# Substitutions at the interface of a Spo0E minibinder

The target is the sporulation protein Spo0E from Paenibacillus, and the sequence used may represent one domain of it. The binding site is a mostly helical surface of mixed hydrophobic and charged residues, together with an adjoining loop.

Target sequence: MHYTQERDSVREVSVIDSLEHKINELRKKLTEIVQIKGGFADEEVIRISQQLDTYIVQMQSRQEKRKNQ

Starting minibinder, 94 residues: MKKEPFIFLLEIYLEQFELLLEDAKKTKKNKGEEERRKEFKKSRKFAARLYGWVKKVMNKSGIYDGLTEEEAKELKELFKEITEIHYEIMEIMQ

The binder engages mainly through helices 1 and 2. Each design is made from the template, meaning the best design so far, and is compared with it. All structures and outcomes are computational predictions rather than measurements.

## Helix 1 along the target helices

Here P5->H + L9->M is examined, and predicted binding is greatly diminished. In the template, binder P5 rests against target M59 and Q63, and binder L9 against target I56, M59 and Q60. The variant cannot be placed reliably. A larger, polar histidine may fit poorly where the compact proline ring sits, but its effect cannot be separated from that of the flexible methionine.

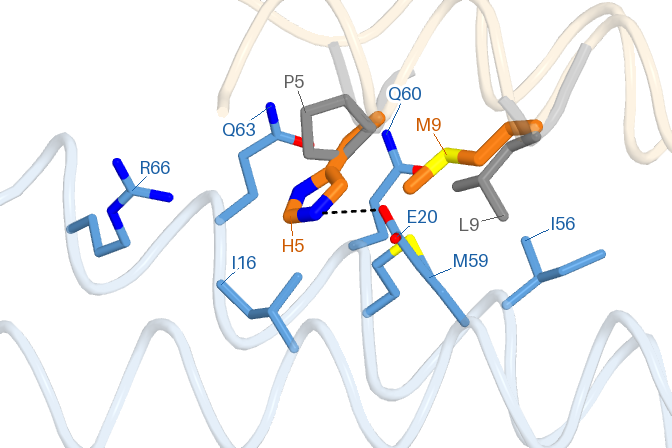
P5->H + L9->M near target I56, M59, Q60 and Q63, with old side chains gray, new ones orange and target residues blue. These views use one predicted model apiece and draw its polar contacts as dashes; the text follows the consensus of the predictions, so the two can differ.

Judged against the template, the E15->K variant's modelled hold on the target is looser. Binder E15 forms a salt bridge with target R27, whereas the lysine lies against target V34. The binder shifts, gaining contacts through its F8 and I12 but losing others near its N-terminus, including the salt bridge from its E4 to target K67. Replacing an attraction to the arginine with a like charge plausibly drives this movement.

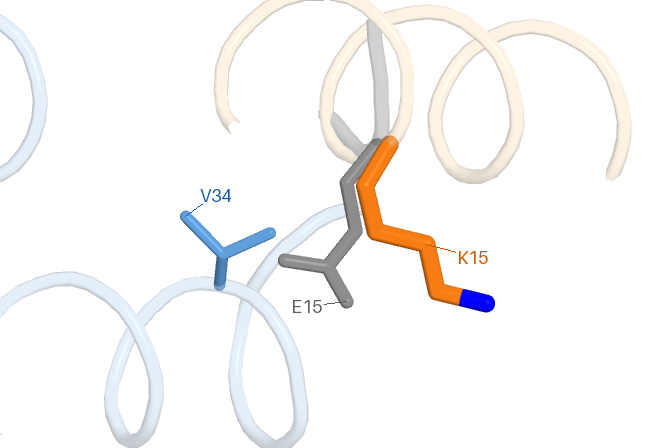
E15->K beside target V34, with the old binder laid onto the new pose.

Under I12->F, interaction with the target is predicted to be strongly disfavoured. Binder I12 sits against target I23 and R27, and with phenylalanine no dependable binding arrangement emerges. The space between the helices is probably too tight for an aromatic ring.

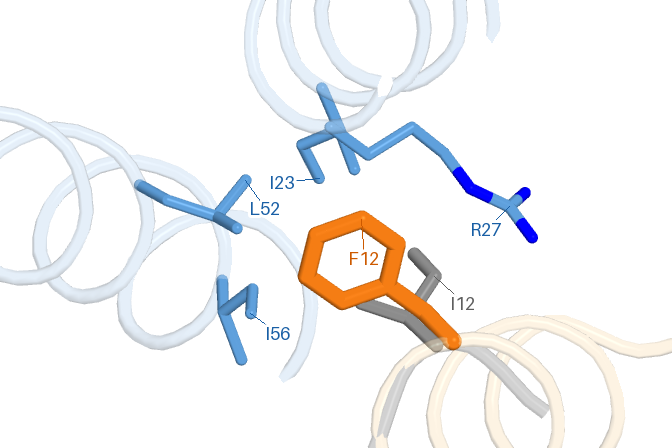
I12->F laid onto the template pose, near target I23, R27, L52 and I56.

When Q16->E is introduced into the template, computed binding is greatly weakened. Binder Q16 contacts target L30, while the variant's position is uncertain. Glutamate has nearly the shape of glutamine, so the likely cost is a charge partly buried beside a leucine, along with the loss of a hydrogen-bond donor.

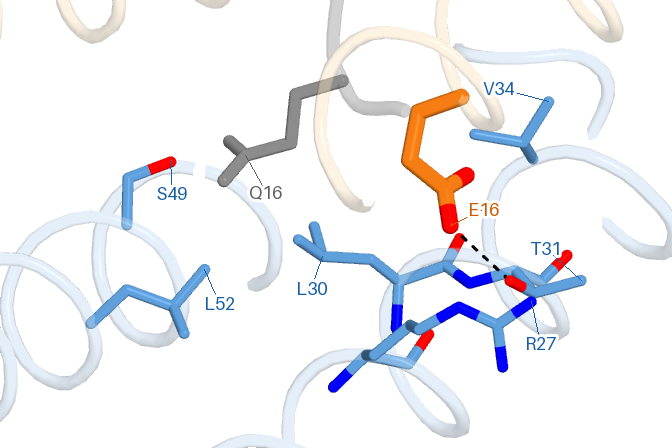
Q16->E among target R27, L30, S49 and L52.

## Helix 2 and the middle of helix 1

For R49->H, the predicted outcome is a large loss of affinity. Binder R49, on helix 2, hydrogen-bonds to target S49 and forms a salt bridge with target D53. The variant yields no trustworthy complex. Histidine is shorter and mostly neutral, so it may give up these interactions without supplying enough packing in return.

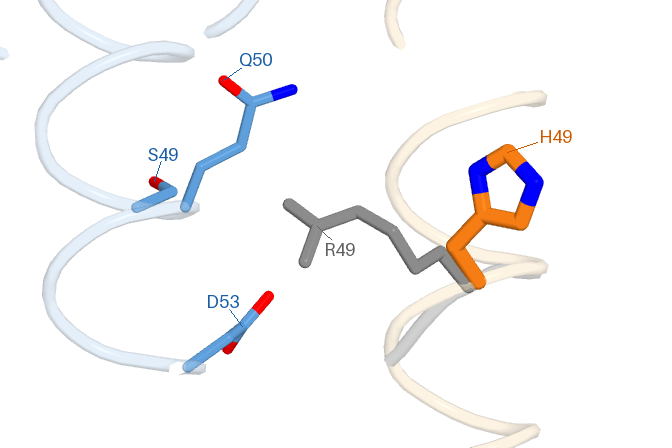
R49->H facing target S49, Q50 and D53.

Here E15->D + Q16->E is examined, and expected binding is sharply diminished. The template's salt bridge to target R27 and contact with target L30 cannot be followed in the poorly defined complex. Aspartate keeps the charge with less reach, but Q16->E is already damaging alone, so the pair says little about the shorter acid.

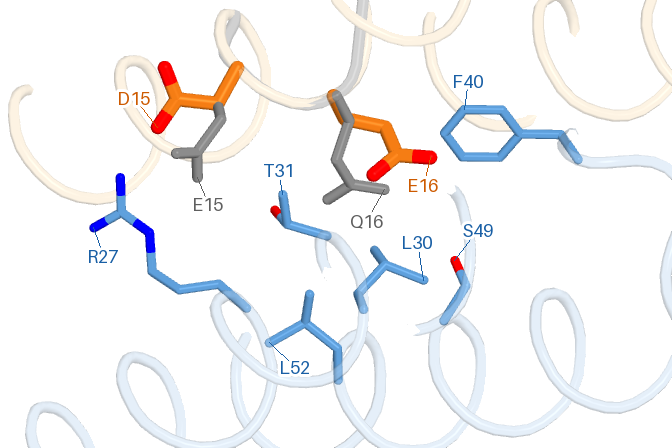
E15->D + Q16->E laid onto the template pose, near target R27, L30, S49 and L52.

Relative to the template, F46->A + K60->D has a far looser predicted hold. Binder F46, on helix 2, lies against target F40 and S49, and the binder's loop residue K60 pairs with target E64. Alanine removes the ring, and aspartate turns a complementary charge into a like one. Either could explain why the variant has no clear placement.

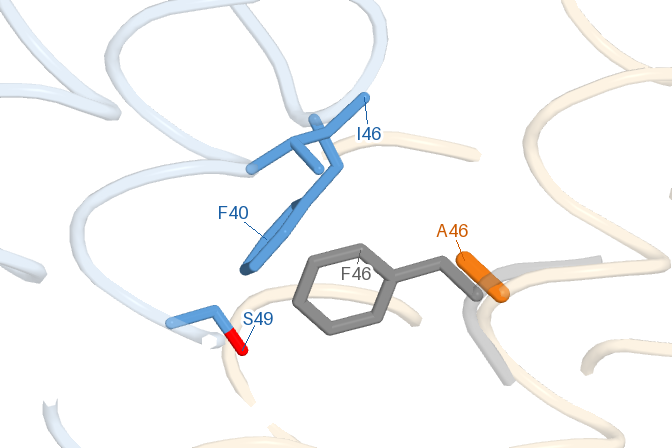
F46->A laid onto the template pose, near target F40, I46 and S49.

Under L19->E, the modelled interaction is heavily disfavoured. Binder L19, on helix 1, covers target T31 and F40, and the glutamate variant finds no convincing fit. A carboxylate would presumably have to shed water against this largely nonpolar patch, with no opposite charge to compensate.

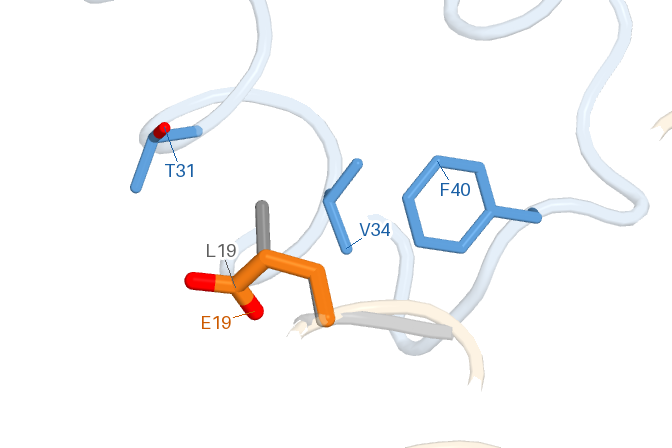
L19->E laid onto the template pose, near target T31, V34 and F40.

When I12->W + L19->D is introduced, predicted binding is severely weakened. The original isoleucine meets target I23 and R27, and the leucine meets target T31 and F40, but the new contacts are unresolved. The result agrees with the single substitutions, which suggest that bulk at binder position 12 and charge at position 19 are each costly.

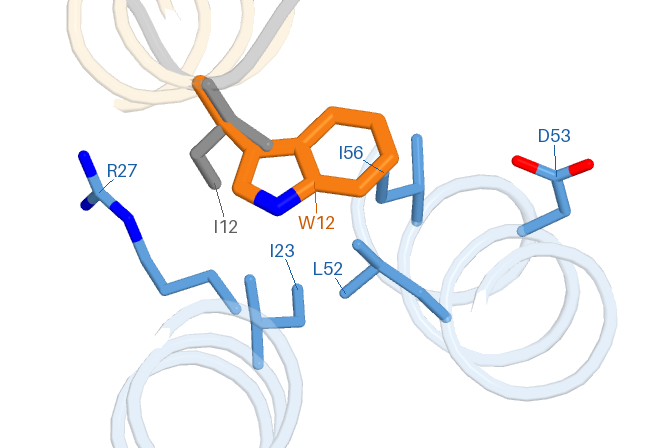
I12->W laid onto the template pose, near target I23, R27, L52 and I56.

For R49->K, the computed outcome is a large loss of affinity. The complex becomes uncertain even though lysine keeps the charge that pairs with target D53. Charge alone therefore seems insufficient. Arginine's broad, flat guanidinium group, which also bonds to target S49, offers a surface and geometry that an amine lacks.

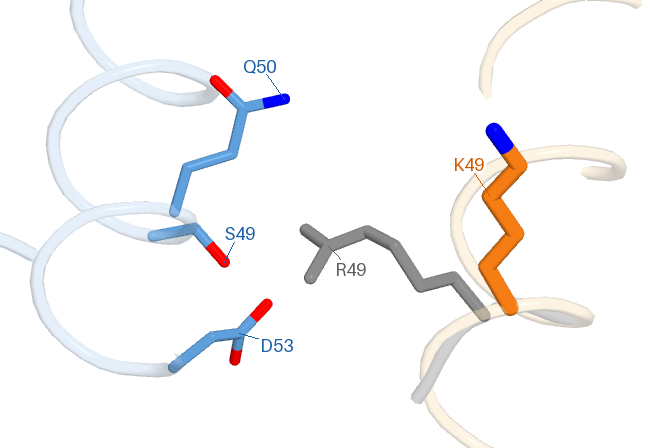
R49->K laid onto the template pose, near target S49, Q50 and D53.

Here W53->Q is examined, and predicted binding is greatly enhanced. Binder W53, on helix 2, leans on target V57, whereas the glutamine only grazes target D53 and V57. Elsewhere, binder Q16 gains a hydrogen bond to target S49, and binder K60 gains contact with target Q60. Since the new side chain does little directly, removing the bulky indole may let the helices seat more favourably. This design becomes the template.

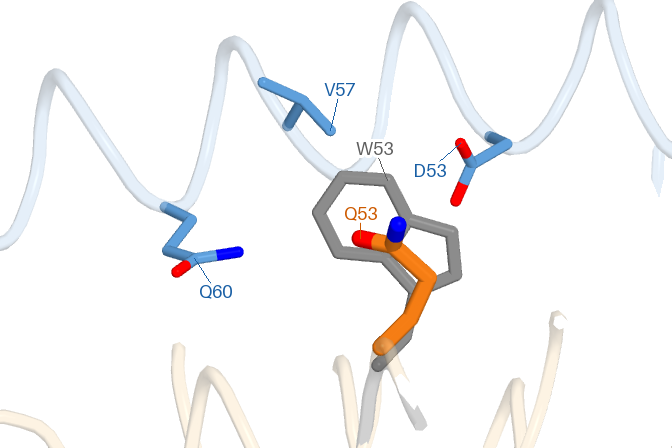
W53->Q beside target D53, V57 and Q60.

## Packing across both binder helices

Judged against the new template, F8->L + I12->E has a much looser modelled hold. Binder F8, on helix 1, spans target E20, I23, N24 and M59, and binder I12 now touches target I23, R27, L52 and I56. The variant has no well-defined bound position. Leucine offers less surface and glutamate brings charge into a mostly hydrophobic recess, so both may contribute.

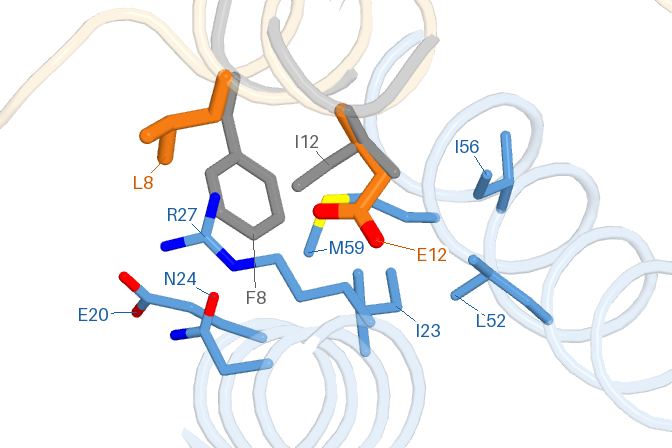
F8->L + I12->E laid onto the template pose, near target I23, N24, R27, L52 and M59.

Under L20->F + R49->W, interaction is predicted to be favoured. Binder F20 keeps the leucine's contact with target F40. Binder W49 exchanges the arginine's hydrogen bond and salt bridge for packing against target Q50 and D53. Binder F46 also reaches target I46 and Q50, and binder K42 pairs with target E43, while binder P5 and F8 lose target M59 and N24, respectively.

A broad, flat indole may replace arginine in a way that histidine and lysine cannot. However, those were tested before W53->Q, and neither of the present substitutions is isolated. Both are carried forward in the template.

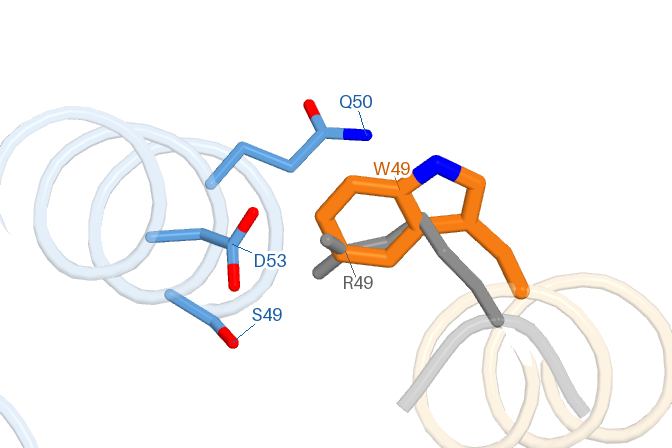
R49->W facing target S49, Q50 and D53.

When I12->T is introduced into this template, computed binding is improved. Threonine retains contact with target R27 and L52 but gives up target I23 and I56. Binder P5 and F8 regain target M59 and N24, and binder Q16 adds target L52. A smaller side chain with the same branching may let helix 1 settle more closely, consistent with the poor results for aromatic residues here. This design becomes the template.

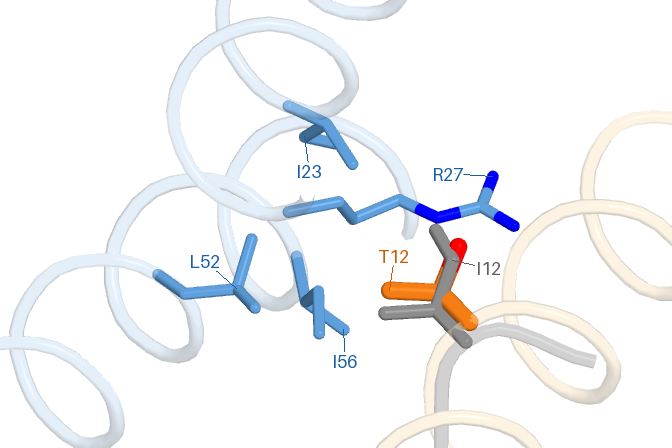
I12->T among target I23, R27, L52 and I56.

## The loop after helix 2 and the face of helix 1

For I63->Q, the predicted outcome is essentially no change in affinity. The backbone of binder I63 hydrogen-bonds to target K67, while glutamine makes no lasting contact. Binder E4, F6 and D65 also lose interactions with that lysine, but binder Y64 engages target Q63 and E64. The gains and losses appear to balance, and the template is kept.

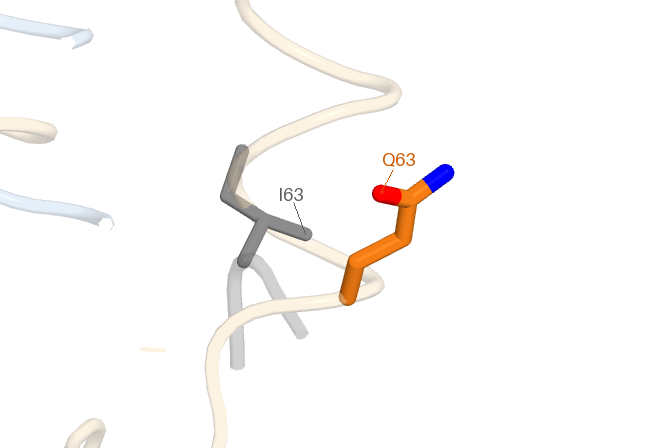
I63->Q with the old binder laid onto the new pose and no target residue close enough to be drawn.

Here L19->E is examined in the updated template, and modelled binding is again greatly diminished. The leucine still covers target T31 and F40, and the variant cannot be positioned with confidence. The substitutions accumulated elsewhere apparently do not offset a charge at this patch.

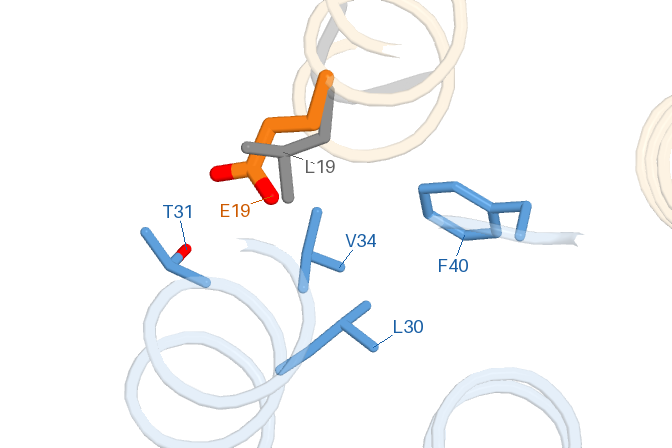
L19->E laid onto the template pose, near target L30, T31, V34 and F40.

Compared with the template, F8->E + L67->F has a far looser expected hold. Binder F8 lies across target E20, I23, N24 and M59, whereas the binder's loop residue L67 only brushes target K67. No reliable complex results. Losing the ring and placing an acid near target E20 is the likelier cause, although the loop substitution is not tested separately.

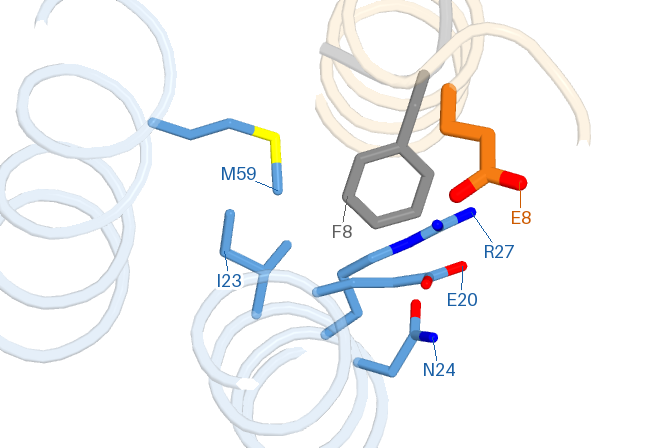
F8->E laid onto the template pose, near target E20, I23, N24 and M59.

Under L9->E, the predicted interaction is largely unaffected. Glutamate still lies against target I56 and M59, and it hydrogen-bonds to target Q60, which leucine simply touches. Binder T12, L19 and G62 gain contacts with target I56, L30 and K67, respectively, while binder E4 loses its salt bridge and binder F6 loses target Q60 and K67. The glutamate's methylene groups probably preserve the packing while its tip finds a polar partner. The template retains L9.

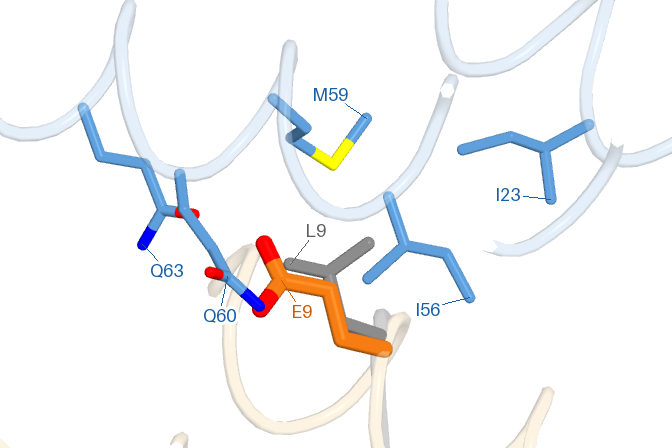
L9->E beside target I56, M59 and Q60.

When Q16->L + L19->S is introduced, computed binding is greatly weakened. Binder Q16 touches target L30 and L52 and hydrogen-bonds to target S49, and binder L19 covers target T31 and F40. The variant's contacts are undetermined. Leucine cannot make the glutamine's hydrogen bond and serine offers little nonpolar surface, so either or both may be responsible.

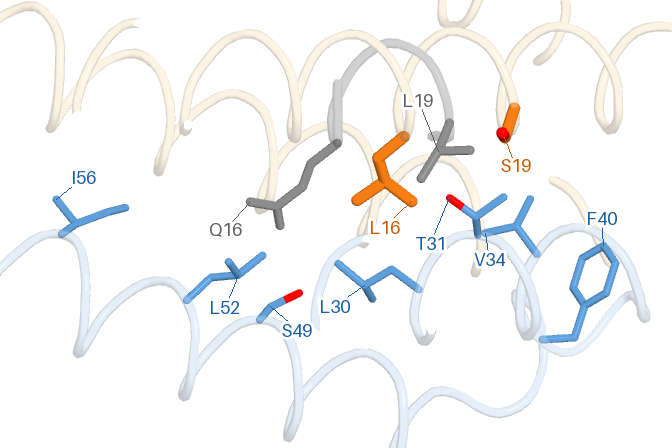
Q16->L + L19->S among target L30, T31, F40, S49 and L52.

## The interface as a whole

The best design overall carries I12->T + L20->F + R49->W + W53->Q. Its predicted binding is far better than that of the start, and its interface is modelled with confidence.

Final sequence: MKKEPFIFLLETYLEQFELFLEDAKKTKKNKGEEERRKEFKKSRKFAAWLYGQVKKVMNKSGIYDGLTEEEAKELKELFKEITEIHYEIMEIMQ

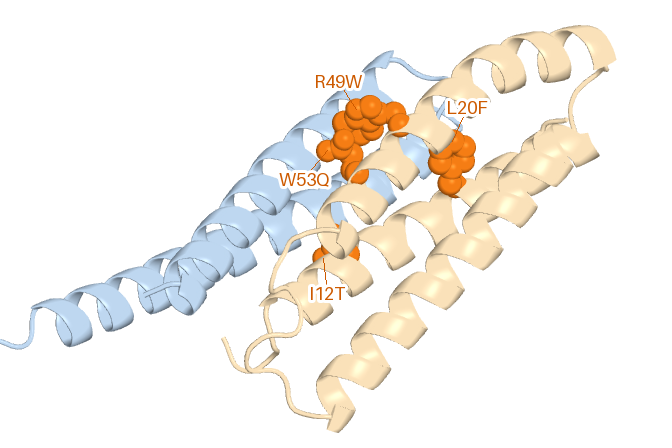
The final complex, with the target pale blue, the binder pale orange and side chains that differ from the start as orange spheres.

On binder helix 1, the predictions favour a small threonine at position 12, glutamate at 15 opposite target R27, a neutral amide at 16 that bonds to target S49, and leucine at 19 against target T31 and F40. Phenylalanines at binder positions 20 and 46 also meet target F40, and one at position 8 covers target I23 and M59, although the evidence for these rings comes only from paired substitutions.

On binder helix 2, they favour a broad, flat side chain at position 49, with tryptophan ranking best when accompanied by binder F20. At position 53 they prefer glutamine to tryptophan, and in the final model it hydrogen-bonds to target D53. Binder positions 9 and 63 each tolerate the polar residue tested alone there.

The predictions argue against aromatic bulk at binder position 12, positive charge at 15, acids at 16 or 19, and histidine or lysine at 49. Overall, they favour nonpolar cover around target F40, matched polar partners for target R27 and S49, and modestly sized side chains at binder positions 12 and 53.